# Side-chain preferences of a minibinder against an archaeal thioredoxin

The binding site on this archaeal thiol reductase thioredoxin sets a tryptophan and a few aliphatic groups among amides, a serine and charges of both signs. A binder must cover the nonpolar surface while leaving the polar groups either hydrated or paired with a suitable partner.

The target sequence is: MTVRLTDFYADWCGPCKTQDPILEELEADYEDVEFAKVDVDEEQEVANEYQVRSLPTLVIENDDGIVERFVGVTQRGDLEDALSDAGV

The starting 94-residue minibinder is: SLRRRVRERVREVMRNPERYSEEEALEIFRRFFREIGADVDSEDKEKFLRFIVFVVRNPSKYRSEEEVIELDMLQIENFLEDKPELLEELRRGR

In silico complex, binder last:
Amino acid sequence: MTVRLTDFYADWCGPCKTQDPILEELEADYEDVEFAKVDVDEEQEVANEYQVRSLPTLVIENDDGIVERFVGVTQRGDLEDALSDAGV
Amino acid sequence: SLRRRVRERVREVMRNPERYSEEEALEIFRRFFREIGADVDSEDKEKFLRFIVFVVRNPSKYRSEEEVIELDMLQIENFLEDKPELLEELRRGR
């Protein structure tokens, strides 16, 4: 079972910078989760594939597909709930 | 109102994907924002504007036209944060 949290971001996105420390602290506590970042300026096709239309967007997925999608700055508690639902 | 004028351009590009290339859509927004006094020339502003255009040219399969327009309008508010008078004018026309 592979669980991935993907952070869709851009350098011009102020709220994305607010999200960063939340994800850094979460990553330190979740060694079994793959934390990925997608720069939408470099990877528009990936952003389109995931239907990302606002930043930041966080996607939590496992081997069965997308478990949850969050638009906007998302607090640790909601992310932890979604990770649990994904099998962590 | 400024909000109506921006929304008209968002809707026009979204509804006419065959009429406007990416660069033509970008020029519609760049010209308009420059005309009202927004900064459109820095590298970050250019990238931001391209994301705004990306959203209108690639409407979500799972959201209505109006939902996508409203998401794009929120990004345009963020785009104008360095020009508080323009941002306030945009918000006043809700």

All structures and outcomes here come from computational prediction, and none is measured in an experiment. Each round edits the binder and is judged against the working design, the best one so far.

Round 1. Phe48Asp replaces a ring on binder helix 3 that rests against target Trp12. The edit is computed to be strongly unfavorable and is dropped. No reliable binding pose is predicted, possibly because a carboxylate beside the indole would lose water without gaining a charged partner.

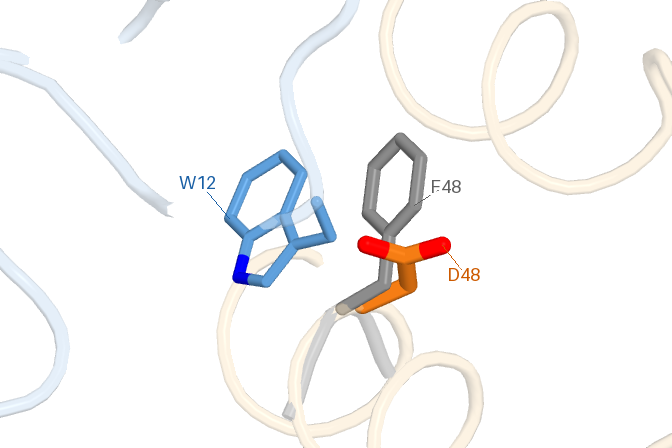
Phe48Asp is overlaid on the earlier pose near target Trp12, with the old side chain gray, the new one orange and the target blue. Here and below, any dashes link polar atoms that lie close in one sampled model; the description keeps to bonds found in a majority of the models.

Round 2. Tyr62Trp enlarges a binder loop residue that lies against target Gln51. It is predicted to be harmless but no real gain, so tyrosine stays. The indole keeps that contact and also reaches target Arg69, which suggests that extra contact here is worth little.

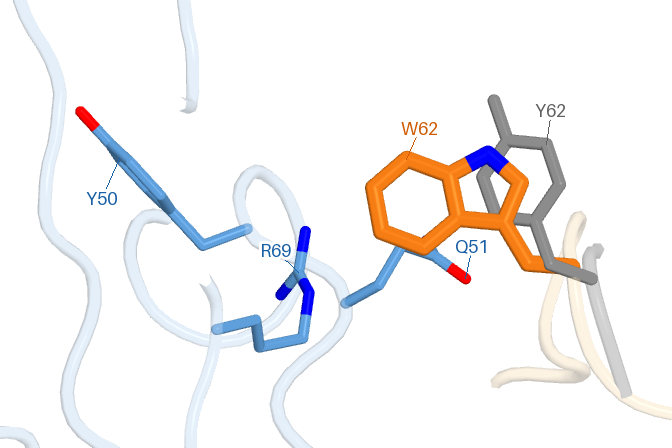
Tyr62Trp is shown with target Tyr50, Gln51 and Arg69.

Round 3. Phe48Ser, Arg50Lys and Phe51Met alter helix 3 together. Binder Phe48 touches target Trp12, Arg50 grazes target Gln44, and Phe51 sits among target Trp12, Val40, Arg53, Ser54 and Leu55. Predicted to be very harmful, the set is discarded. The binder cannot be placed with confidence. Flexible methionine may fill the Phe51 site poorly, though no single edit can be blamed.

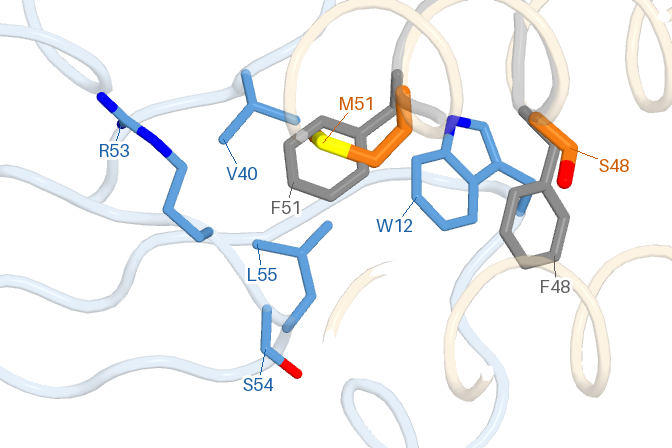
Phe51Met and Phe48Ser are overlaid on the earlier pose near target Trp12, Val40, Arg53, Ser54 and Leu55.

Round 4. Pro59Tyr changes a binder loop residue that only brushes target Arg53. The result is computed to be highly unfavorable, and proline is retained. No dependable complex emerges. So slight a contact does not explain the loss, but proline's restricted backbone may help shape the loop.

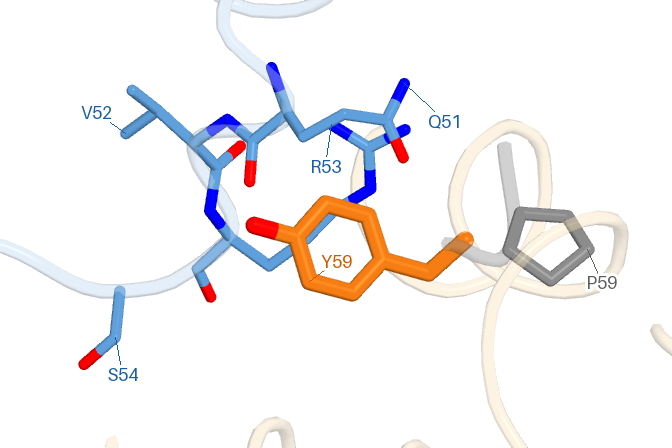
Pro59Tyr is overlaid on the earlier pose near target Gln51, Val52, Arg53 and Ser54.

Round 5. Phe51Leu, Phe54Asn and Val55Ala shrink three side chains on helix 3. Binder Phe51 covers the patch around target Trp12 and Val40, Phe54 meets target Gln44, Ala47 and Asn48, and Val55 leans on target Arg53. Together the edits are predicted to be severely harmful, and none is kept. The pose becomes uncertain, plausibly because too much nonpolar surface is removed at once.

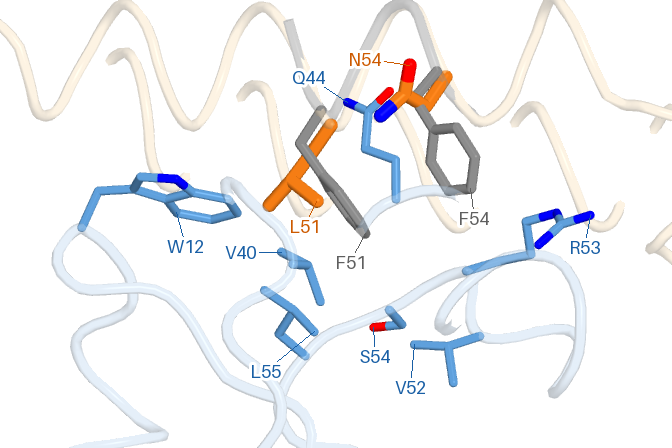
Phe51Leu and Phe54Asn are overlaid on the earlier pose near target residues including Trp12, Val40, Gln44 and Arg53.

Round 6. Lys47Thr shortens a helix 3 side chain that lies against target Asp41. This is computed to be strongly unfavorable, so lysine stays. The variant has no convincing pose. Threonine may lack the reach and positive charge that suit an acidic neighbor.

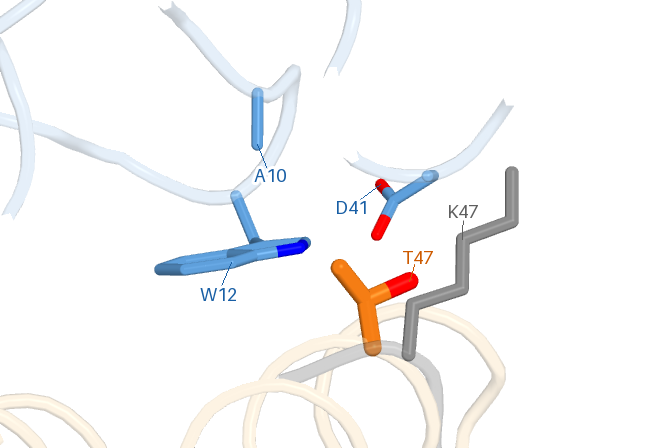
Lys47Thr is overlaid on the earlier pose near target Ala10, Trp12 and Asp41.

Round 7. Lys47Trp puts a large aromatic at the same contact with target Asp41. It is predicted to be very harmful and is set aside. Again the binder's placement is unresolved. Since neither a smaller nor a bulkier neutral residue serves, lysine's charge or flexibility probably matters.

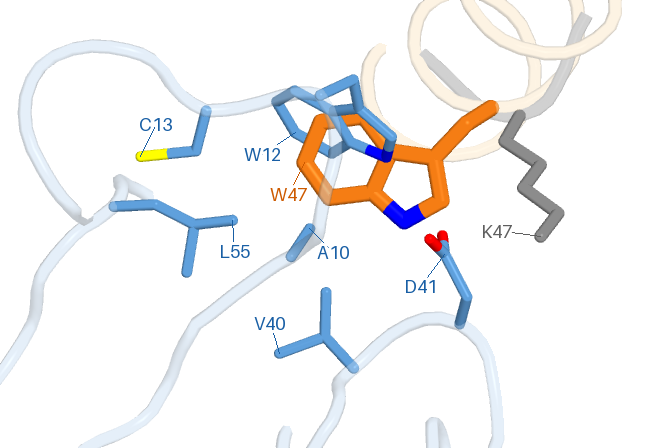
Lys47Trp is overlaid on the earlier pose near target residues including Trp12, Val40 and Asp41.

Round 8. Asn58Trp, Leu71Tyr and Gln75Trp introduce three aromatics. In the binder loop, Asn58 touches target Asn48 and makes a backbone hydrogen bond to target Arg53. On helix 4, Leu71 skims target Arg53 and Ser54, and Gln75 hydrogen-bonds to that serine. The combination is computed to be highly unfavorable and is rejected. No reliable pose remains, perhaps because the rings crowd the target loop.

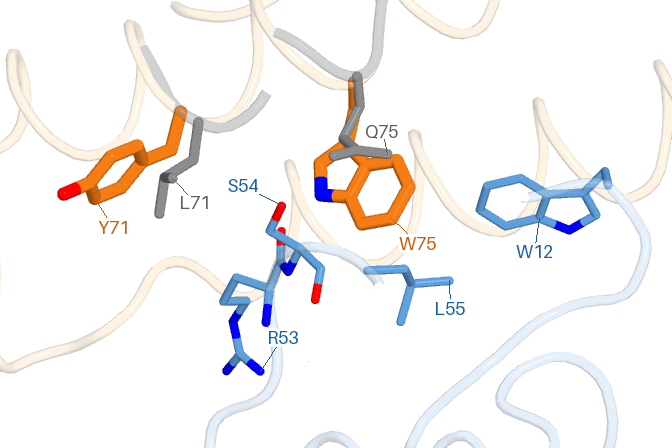
Gln75Trp and Leu71Tyr are overlaid on the earlier pose near target Trp12, Arg53, Ser54 and Leu55.

Round 9. Phe54Tyr adds a hydroxyl to the helix 3 ring that meets target Gln44, Ala47 and Asn48. The edit is computed to be roughly neutral, leaving the working design unchanged. Tyrosine contacts target Gln44 and Asn48 and hydrogen-bonds to target Arg53 and the backbones of target Asn48 and Val52. Binder Gln75 also gains contacts with target Ser54 and Leu55. The new bonds may only repay the cost of displacing water.

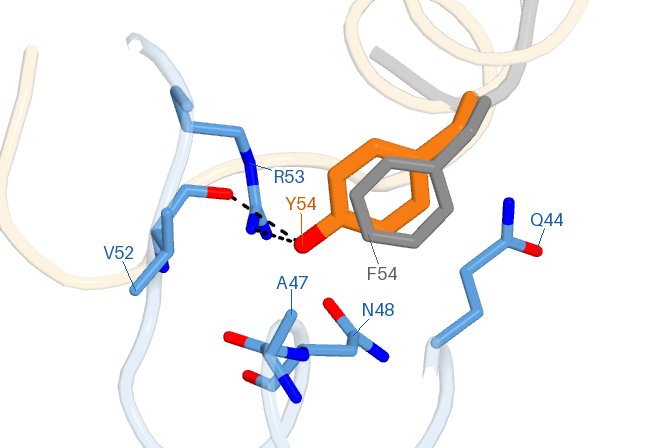
Phe54Tyr is shown with target Gln44, Ala47, Asn48, Val52 and Arg53.

Round 10. Val68Leu lengthens a helix 4 residue that has no consistent contact with the target. It is predicted to be helpful and enters the working design. Leucine reaches target Arg53, which also gains a salt bridge with binder Asp72, and binder Lys47 now touches target Trp12. Binder Gln75 trades its hydrogen bond to target Ser54 for packing, binder Phe51 leaves that serine, and binder Lys61 loses its backbone bond to target Gln51. The gain likely comes from giving the arginine both a nonpolar neighbor and a countercharge.

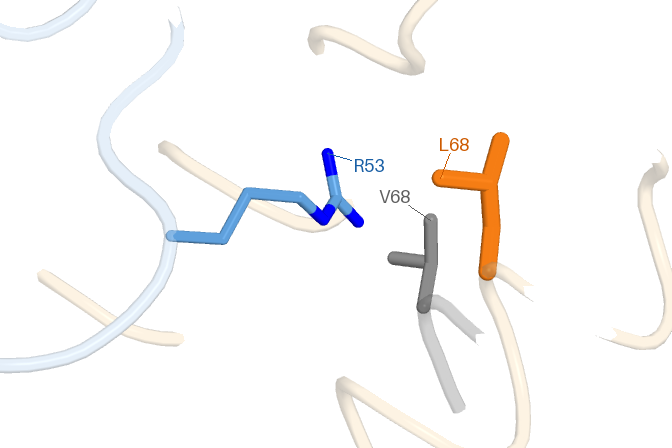
Val68Leu is shown with target Arg53.

Round 11. Phe51Ala, Phe54Glu and Gln75Leu span helices 3 and 4. Binder Phe51 contacts target Trp12, Val40, Arg53 and Leu55, Phe54 lies on target Gln44 and Asn48, and Gln75 touches target Ser54. The trio is computed to be strongly unfavorable and is not adopted. No trustworthy pose is found. Emptying the Phe51 site is a plausible cause, although the other edits may contribute.

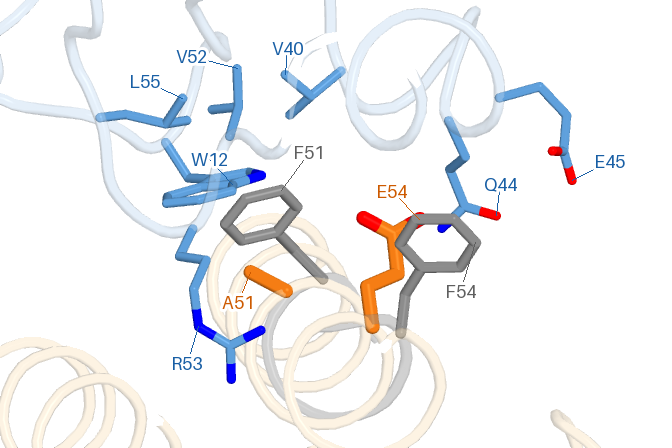
Phe51Ala and Phe54Glu are overlaid on the earlier pose near target residues including Trp12, Val40, Gln44 and Glu45.

Round 12. Phe48Ala cuts a helix 3 ring beside target Trp12 down to a methyl group. Computed to be strongly favorable, it is carried forward. Alanine still touches the indole. Binder Leu71 settles against target Arg53, and binder Gln75 regains its hydrogen bond to target Ser54. However, binder Lys47 and Asn58 lose their packing against target Asp41 and Asn48, respectively, and binder Arg63 approaches the like-charged target Arg69. A small nonpolar group may let the binder seat better, without the charge that aspartate brings.

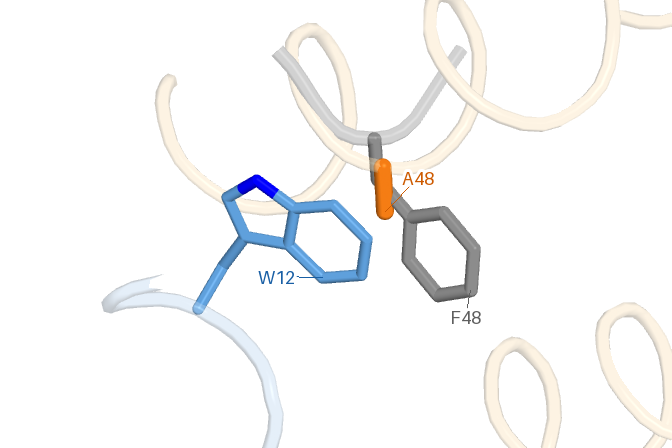
Phe48Ala is shown with target Trp12.

Round 13. Val56Asp, Leu68Asp and Gln75Trp add two acids and an indole. Binder Val56, on helix 3, grazes target Arg53, while binder Leu68 presses against it. Binder Gln75 touches target Ser54 and hydrogen-bonds to it and to the backbone of target Leu55. The set is predicted to be severely harmful and is dropped. No credible complex forms in the model, possibly because added negative charge cannot make up for lost packing and hydrogen bonds.

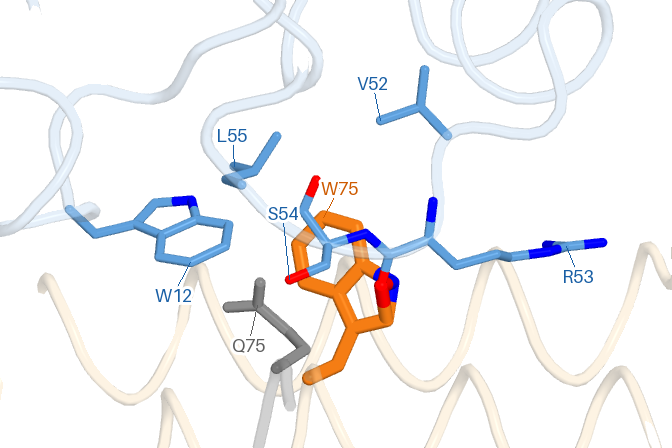
Gln75Trp is shown with target Trp12, Val52, Arg53, Ser54 and Leu55.

Round 14. Val55Phe, Pro59Tyr and Leu74Ala alter helix 3, the loop and helix 4. Binder Val55 meets target Arg53 through packing and a backbone hydrogen bond, Pro59 brushes the same arginine, and Leu74 skims target Ser54 and Val71. The outcome is computed to be highly unfavorable, so the working design stands. Phe55 keeps valine's contacts and adds target Ala47, Asn48 and Val52, Tyr59 makes no lasting contact, and Ala74 only grazes target Ser54. These contacts do not explain the loss, but Pro59Tyr is a suspect given round 4.

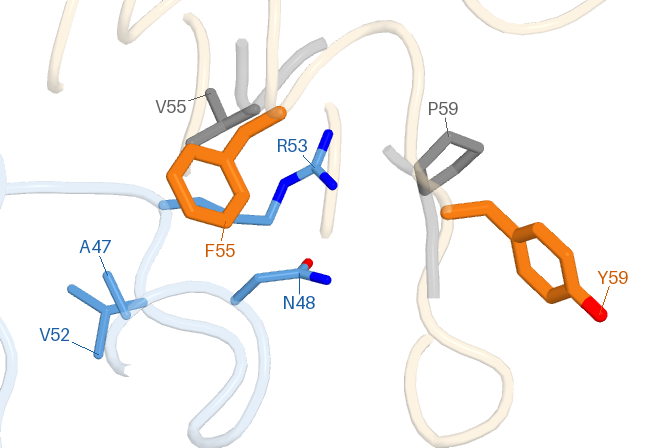
Val55Phe and Pro59Tyr are shown with target Ala47, Asn48, Val52 and Arg53.

Round 15. Arg9Leu, Phe54Arg and Tyr62Glu redistribute charge. Binder Arg9, on helix 1, has no regular target contact, Phe54 lies on target Gln44 and Asn48, and Tyr62 now scarcely reaches target Gln51. The edits are jointly predicted to be helpful, and all are kept. Arg54 lies against target Gln44 and hydrogen-bonds to it, Glu62 hydrogen-bonds to target Gln51, and Leu9 stays out of the interface. Polar partners may suit these two amides, but the individual contributions are not separated.

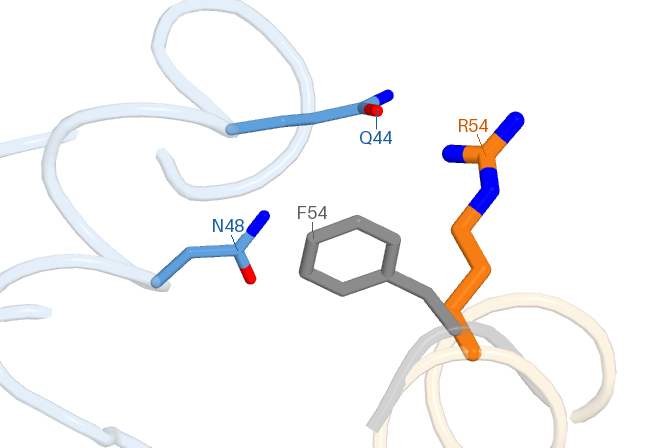
Phe54Arg is shown with target Gln44 and Asn48.

Round 16. Asp44Ile replaces a helix 3 acid that touches target Trp12 with a branched hydrocarbon. This is computed to be unfavorable, and aspartate remains. Isoleucine touches the same tryptophan, so the contacts offer no explanation.

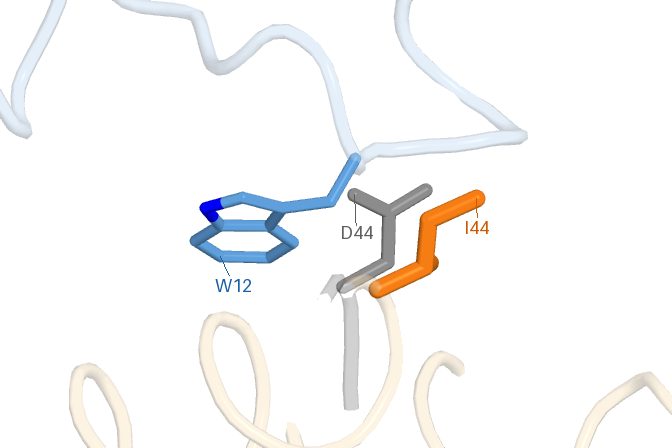
Asp44Ile is shown with target Trp12.

The best design overall comes from round 15 and carries Arg9Leu, Phe48Ala, Phe54Arg, Tyr62Glu and Val68Leu. It is computed to be far more favorable than the start, with a confidently predicted interface.

Its sequence is: SLRRRVRELVREVMRNPERYSEEEALEIFRRFFREIGADVDSEDKEKALRFIVRVVRNPSKERSEEELIELDMLQIENFLEDKPELLEELRRGR

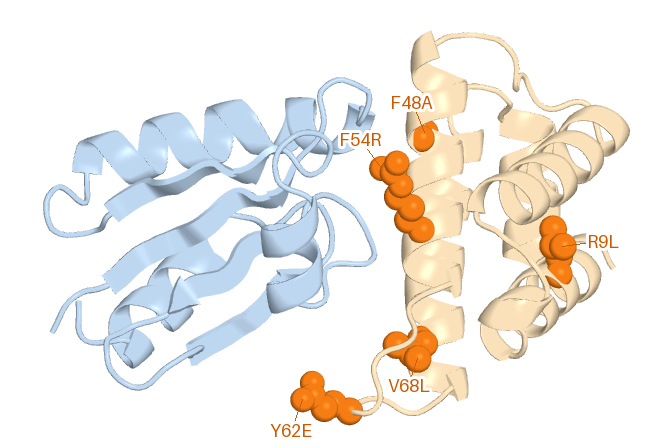
The final complex is shown with the target pale blue, the binder pale orange and the side chains that differ from the start as orange spheres.

Around target Trp12, the predictions favor a small nonpolar residue at binder position 48, lysine at 47 and aspartate over isoleucine at 44. Binder Phe51 appears to be the aromatic anchor, although it is only ever edited alongside other residues. Target Arg53 is best served by aliphatic packing from binder Val55, Leu68 and Leu71, backbone hydrogen bonds from binder Val55 and Asn58, and a salt bridge from binder Asp72. Hydrogen-bonding side chains at binder positions 54, 62 and 75 complete the favored interface by pairing with target Gln44, Gln51 and Ser54, respectively.

In the binder, the predictions disfavor aspartate at 48, threonine or tryptophan at 47, and tyrosine in place of Pro59. They also weigh against combinations that remove the Phe51 ring or put tryptophan at 75, whether with other aromatics or with acids at 56 and 68.